Interviewer: The target is a polymer-forming cytoskeletal protein from Aquimarina.

Target sequence: MKDFTLVTEEELNQRINTKSLLPSEGDYGLDCLYYKGDLEIDNHWLFDDSFYEIADQFPEAEIGTIAIEGNLTIKGNLQISDRVFCLVITGNINCENYETFETEVYLGGNLKAKTFRDNDSLTTVKGELLVEKIYKPYEY

Starting nanobody, numbered sequentially: QVQLQESGGGLVQAGGSLRLSCAASGSGRVYKRRTWYRQAPGKQREWVATMYRFGSTDYASSVEGRFTLSRDNAKNTVYLQMNSLKPEDTAVYYCNLYSRSTYYWGQGTQVTVSS

Predicted structure:
């Protein structure tokens, strides 16, 4: 069973150096979910449904950051709502369609997808953006 | 829990200027959407302007070109600079913060523009 660990922003920084990696310094005043290892999601990561499946395991926490020290593979679409403030992946992301809304995203590796749209997001990709099509914000 | 404090309202003659402040208390920095609304007596609350998380702004047509949002992240504060004020701008101005599907409201600050 692949479980996220609830950590503070300070603890996350101790683990993956978010203060120096992120333009925000990782300071949102919110709790973080942390996973060490490669994570494979067999379906879509969609707005609300996927977030609440994880966040409901921590009912006393106000989760704003999801961090993976490893690679993230989603066999469907990645769609991050504005309820997630920050996504940190130290490795690569692979998904079908990639979409974020007002999210700070840090990738230490590559982003591979068919489509890419960031809607008023702050996205850092240290590797390559390997996508077939880039959409302008809010163009559907 | 987030608490908001508006300030900077007052009485001003038409054509004048005021700067409203919306300070947020609690943990963290202001990387959350901050919106100004206003409500005149006997009228519905009206959207004025929004500062999005990473600095984009949007304005109601009635204030565009006259009102400007800015922010100071160190003070966790968003400002609304109001220039060329008109009597029609008279209202209680409310600051709103959106976080985790919840809207937090301040108590408001009165702006009165005399003709």
């Amino acid at each position: 069973m692949k479980d996220f660990t609830l950590v503070t922003e300070e603890e996350l920084n101790q683990r993956i150096n978010t203060k120096s990696l992120l333009p925000s310094e990782g300071d949102y005043g919110l709790d973080c979910l942390y996973y060490k290892g490669d994570l494979e999601i067999d379906n879509h990561w969609l707005f609300d449904d996927s977030f609440y499946e994880i966040a409901d395991q921590f009912p006393e926490a106000e989760i704003g950051t999801i961090a993976i020290e490893g690679n993230l593979t989603i066999k469907g679409n990645l769609q991050i709502s504005d309820r997630v403030f920050c996504l940190v992946i130290t490795g690569n992301i692979n998904c079908e369609n990639y979409e974020t809304f007002e999210t700070e995203v840090y990738l230490g590796g590559n982003l591979k997808a068919k489509t890419f749209r960031d809607n008023d997001s702050l996205t850092t990709v240290k590797g390559e953006l390997l996508v077939e099509k880039i959409y302008k914000p809010y163009e559907y | 829990q987030v608490q908001l404090q508006e300030s900077g309202g007052g009485l001003v003659q038409a054509g004048g200027s005021l700067r409203l402040s919306c300070a947020a208390s609690g943990s963290g920095r202001v990387y959350k959407r901050r919106t100004w609304y206003r409500q005149a007596p006997g009228k519905q609350r009206e959207w004025v302007a929004t500062m999005y998380r990473f600095g984009s702004t949007d304005y109601a047509s009635s204030v565009e070109g006259r009102f400007t949002l800015s922010r100071d992240n160190a003070k966790n504060t968003v400002y609304l600079q109001m220039n060329s004020l008109k009597p029609e701008d008279t209202a209680v101005y409310y600051c709103n913060l959106y976080s985790r599907s919840t809207y937090y409201w301040g108590q408001g600050t009165q702006v009165t523009v005399s003709s």

Designer: All structures and binding outcomes here are computational predictions, presumably reasonable but not measured.

Interviewer: What does the binder mutation R53→P do?

Designer: In CDR2, R53 lies against target D82, F85 and E102, hydrogen-bonding to the D82 and E102 backbones. The candidate scores below the starting design and has no reliable pose. Proline lacks both arginine's reach and a backbone NH, so it probably cannot keep those bonds.

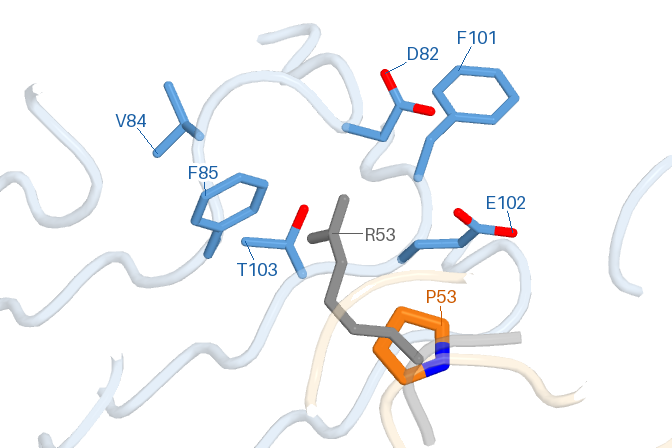
R53→P near target D82, F85 and E102, with the old side chain gray, the new orange and target residues blue. The close-ups each come from a single predicted structure, whose polar contacts are dashed; only those that persist from model to model count as bonds in the text.

Interviewer: And S101→Q, in CDR3?

Designer: S101 hydrogen-bonds to target R83. Predicted binding is essentially unchanged, so the starting design stays. Glutamine only grazes R83, suggesting that the bond matters little.

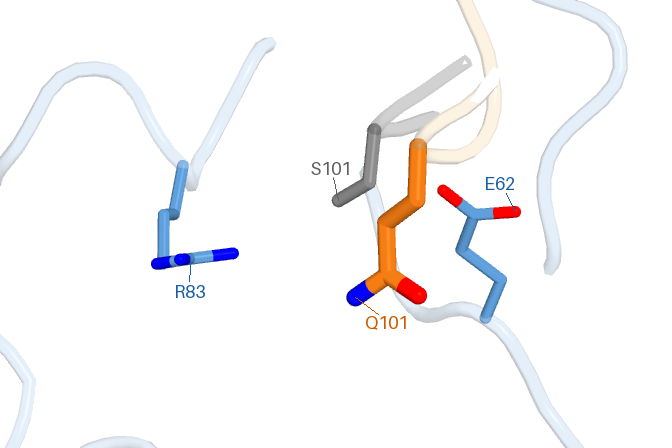
S101→Q near target E62 and R83, with the old binder overlaid on the new pose.

Interviewer: What about F54→N with S56→G?

Designer: In CDR2, F54 rests against target E102, T103, E104, S121 and L122, while S56 brushes target D120. The pair is predicted to weaken binding, and the pose is uncertain. Losing the broad aromatic surface is a plausible cause, though neither mutation is tested alone.

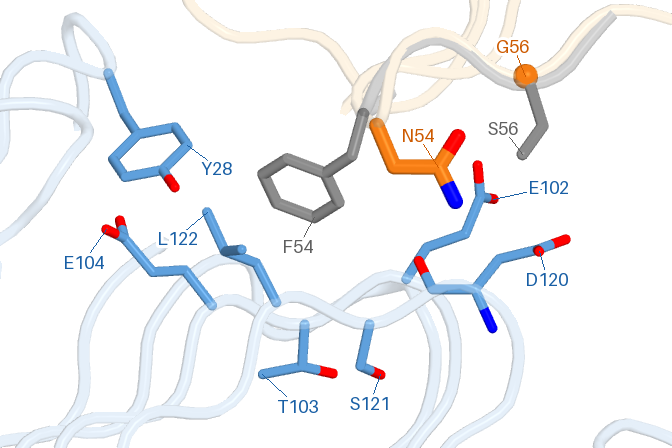
F54→N and S56→G overlaid on the earlier pose, near target E102, T103, E104, D120, S121 and L122.

Interviewer: How does the binder's Y52→F fare?

Designer: This CDR2 tyrosine leans on target E102. The candidate scores about level with the starting design and is not kept. The hydroxyl may be dispensable, but without a dependable pose that remains tentative.

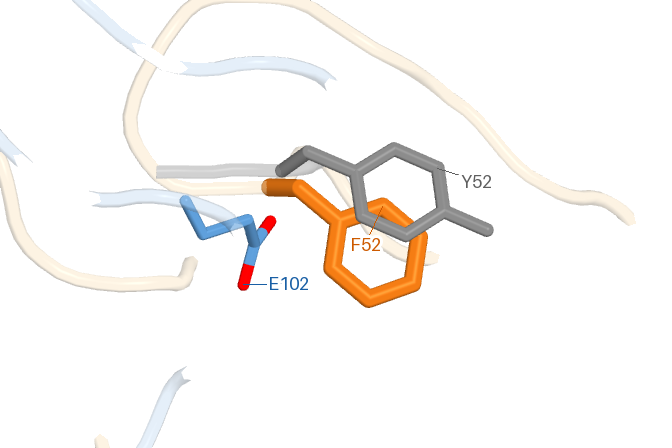
Y52→F beside target E102.

Interviewer: Suppose Y31→F and R100→L come together?

Designer: Y31 in CDR1 touches target S24. R100 in CDR3 lies against target E62 and hydrogen-bonds to the target's A61 backbone. This candidate scores far above the start and becomes the current lead.

The pose shifts. F31 has no stable contact, while L100 settles against target L30, R83 and F85. Binder R29 trades its salt bridge with target D27 for one with E62, binder V30 meets target F85, and the hydrogen bond to the target's D82 backbone passes from binder R53 to K32. Leucine plausibly suits this largely hydrophobic patch better than arginine, but the two mutations share the credit.

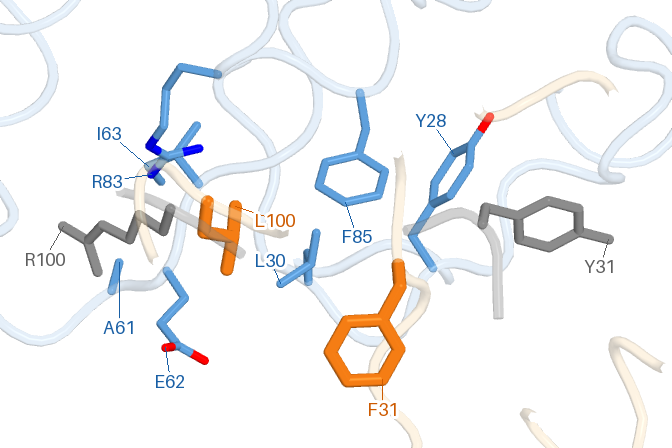
R100→L and Y31→F, with target Y28, L30, A61, E62, R83 and F85.

Interviewer: On that design, what do V30→M and Y98→K do?

Designer: V30 in CDR1 contacts target Y28 and F85, and Y98 in CDR3 rests on target D82 and hydrogen-bonds to it. Together the mutations are predicted to weaken binding. Methionine keeps valine's partners, K98 forms a salt bridge with D82, and binder L100 gains target V84, so the contacts do not explain the decline.

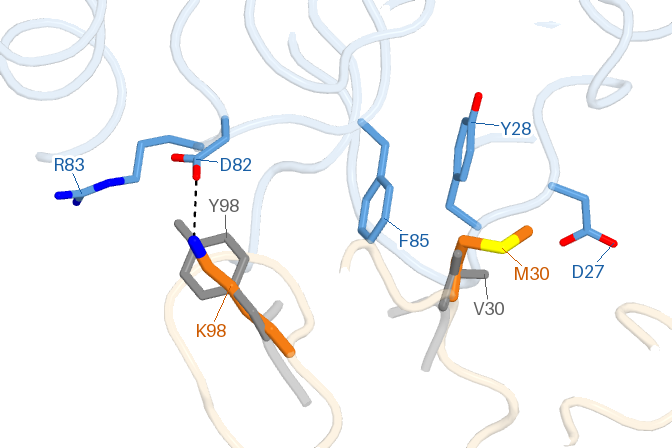
V30→M and Y98→K near target Y28, D82 and F85.

Interviewer: And Y98→H with S99→P?

Designer: Y98 has that bond to target D82, and its neighbour S99 just reaches target F85. The result falls far below the current lead, with no trustworthy pose. Histidine may be too short for the bond, or proline may distort CDR3.

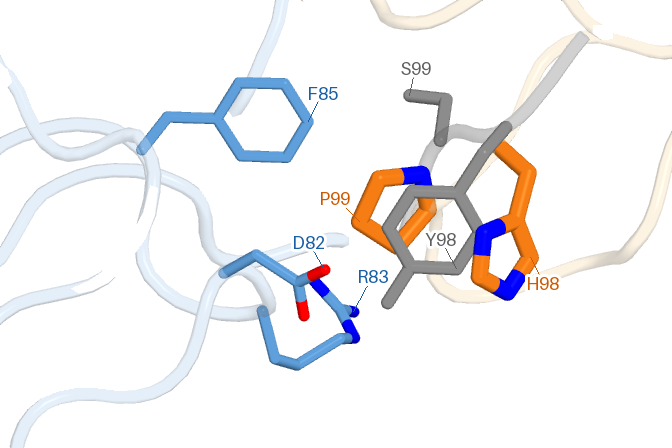
Y98→H and S99→P near target D82, R83 and F85.

Interviewer: What happens with F31→K?

Designer: F31 has no lasting contact with the target. Lysine is predicted to strengthen binding, and this becomes the current lead, with L100 retained. K31 lies against target Y28, which also gains contact with binder R53 and a backbone hydrogen bond with binder R29. Binder V30 loses target F85, and binder K32 loses bonds to the target's V84 and E102 backbones. Lysine's carbon chain can rest on an aromatic ring, and its charge may suit this acidic target.

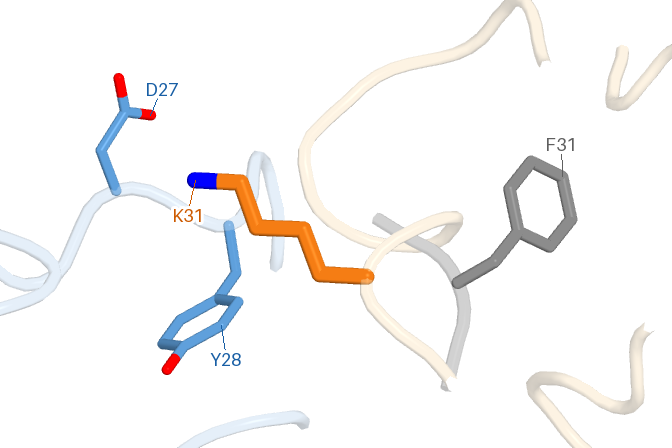
F31→K beside target D27 and Y28.

Interviewer: How about the binder's Y52→K?

Designer: Y52 now touches target E102 and D120. The model predicts much weaker binding. Lysine keeps both partners and forms a salt bridge with D120, but binder R29 loses its bonds to target Y28 and E62, and binder K32 its bond to the target's D82 backbone. Since phenylalanine is tolerated in the starting design, a ring here may help seat the whole interface.

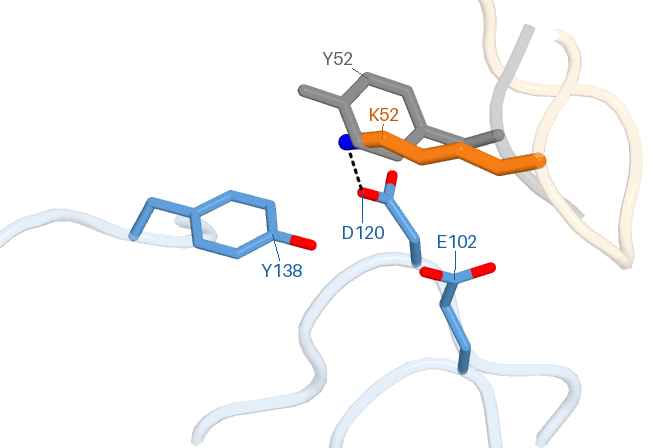
Y52→K among target E102, D120 and Y138.

Interviewer: What of R29→K with Y98→R?

Designer: R29 in CDR1 hydrogen-bonds to the backbones of target Y28 and G29 and forms a salt bridge with target E62. Y98 has no persistent contact in the current lead. This pair scores far below it. K29 merely touches G29, and although R98 gains a salt bridge with target D82, binder K32 loses its bond there. Lysine may be unable to replace arginine's branched hydrogen-bonding group, though R98 could also contribute.

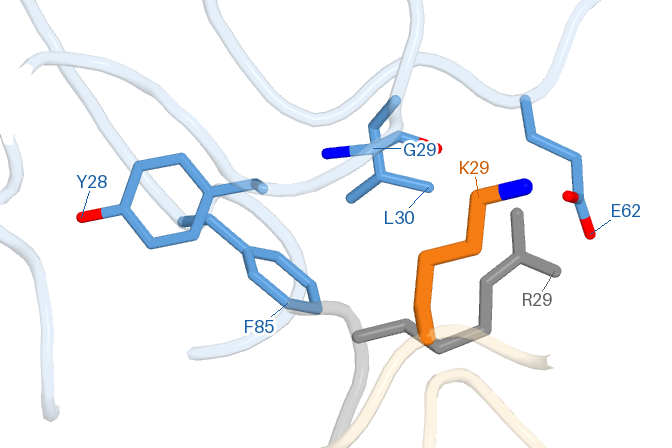
R29→K near target Y28, G29 and E62.

Interviewer: And S27→R, in CDR1?

Designer: S27 only skims target Y28. Arginine is predicted to weaken binding sharply, leaving the pose unresolved. That faint contact explains little, but a large side chain might disturb the loop carrying binder R29.

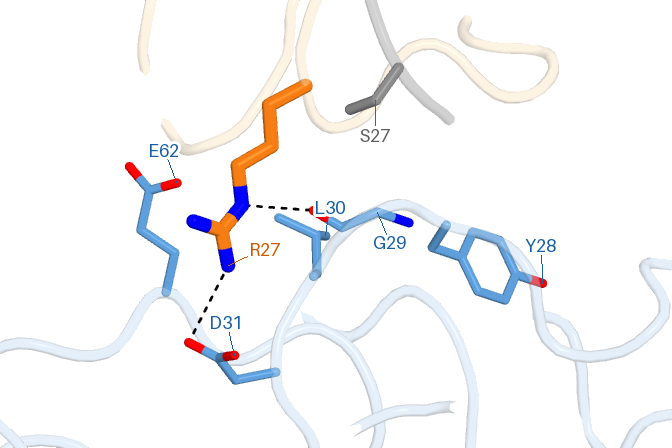
S27→R near target Y28, G29, D31 and E62.

Interviewer: What if S27→V accompanies R33→L?

Designer: S27 has that light touch on target Y28, while R33, also in CDR1, lies against target E102 and forms a salt bridge with it. The candidate scores far below the current lead and cannot be placed reliably. Leucine cannot make the salt bridge, a likely cost, but valine may also be unwelcome.

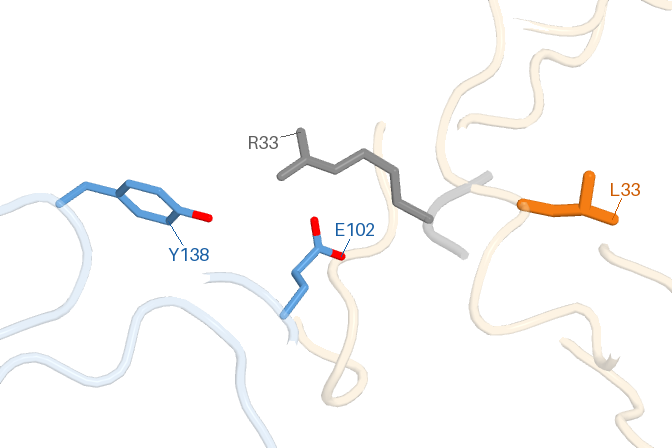
R33→L overlaid on the earlier pose, near target E102 and Y138.

Interviewer: And R33→W with Y52→L?

Designer: Both original residues contact target E102, and binder Y52 also meets target D120. Predicted binding is far weaker, with no convincing pose. The pair removes a positive charge and a ring beside the same glutamate, and either loss could be responsible.

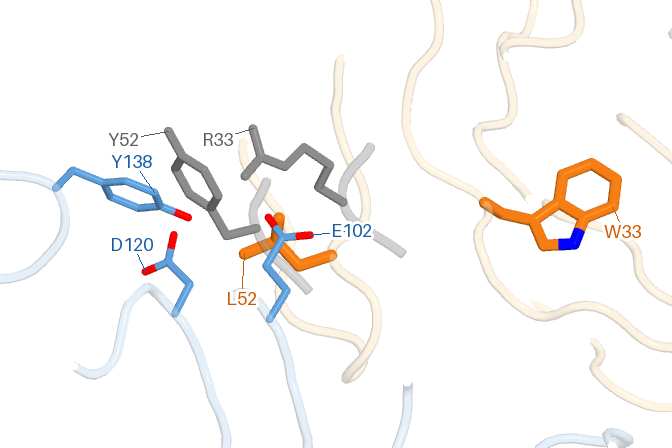
Y52→L and R33→W around target E102, D120 and Y138.

Interviewer: What does R29→A do?

Designer: R29 links CDR1 to target Y28, G29 and E62. Alanine scores far below the current lead. It holds no stable contact, and binder Y52 loses target D120, although binder V30 gains target Y28 and binder L100 gains target E62. This single mutation suggests that the arginine anchors the loop, consistent with the lysine candidate.

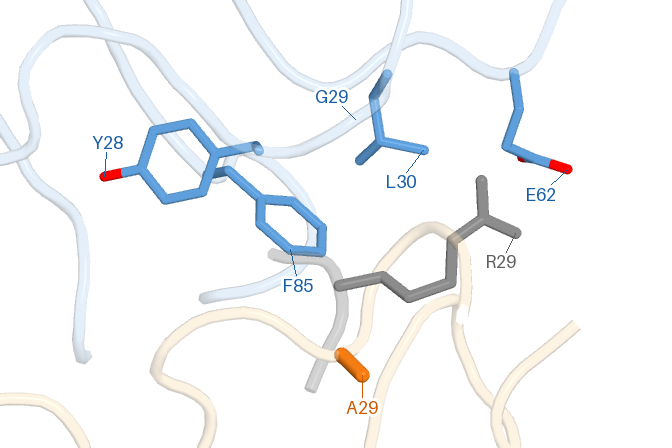
R29→A near target Y28, G29 and E62.

Interviewer: And S99→A?

Designer: S99 makes only glancing contact with target F85. The mutation is predicted to weaken binding. Alanine loses that touch, which hardly explains the result; perhaps the serine hydroxyl helps shape CDR3.

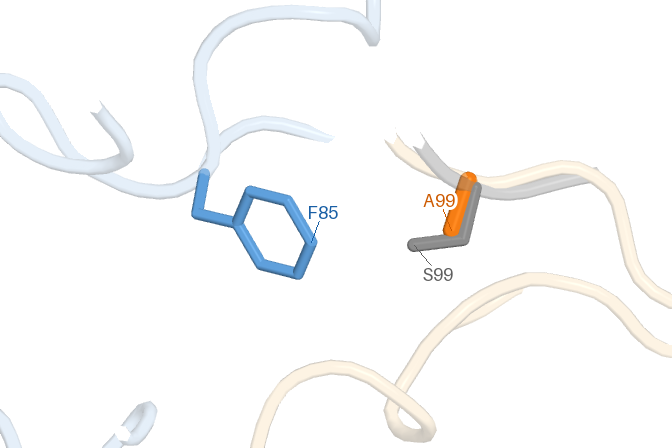
S99→A beside target F85.

Interviewer: Which design comes out best overall?

Designer: The one carrying Y31→K and R100→L. It scores far above the start, and its predicted interface is moderately confident.

Its sequence is: QVQLQESGGGLVQAGGSLRLSCAASGSGRVKKRRTWYRQAPGKQREWVATMYRFGSTDYASSVEGRFTLSRDNAKNTVYLQMNSLKPEDTAVYYCNLYSLSTYYWGQGTQVTVSS

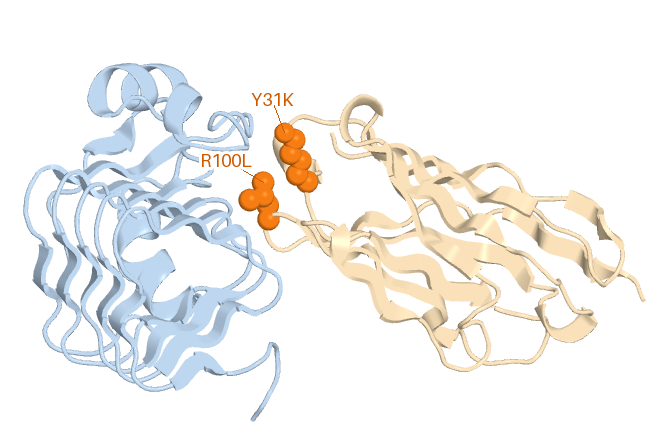
The final complex, with the target pale blue, the binder pale orange and side chains that differ from the start as orange spheres.

Interviewer: What does this target want from a binder?

Designer: The predictions favor positive and aromatic side chains against its acidic, mostly loop surface. In CDR1, they favor R29 for target E62 and the nearby backbone, K31 against target Y28, and probably R33 for target E102. Binder K32 also contacts target D82 and F85, but is never varied.

In CDR2, they favor a ring at 52, R53 spanning target Y28, F85 and E102, and probably F54 across target E102 to E104, S121 and L122. In CDR3, they favor serine at 99 and, on evidence from a paired mutation, hydrophobic L100 against target F85.

They disfavor proline at binder position 53, arginine at 27 and adding charge merely to make a salt bridge. Candidates with new bridges from positions 52 or 98 score below the designs they come from, so a new contact has to be weighed against what the rest of the interface loses.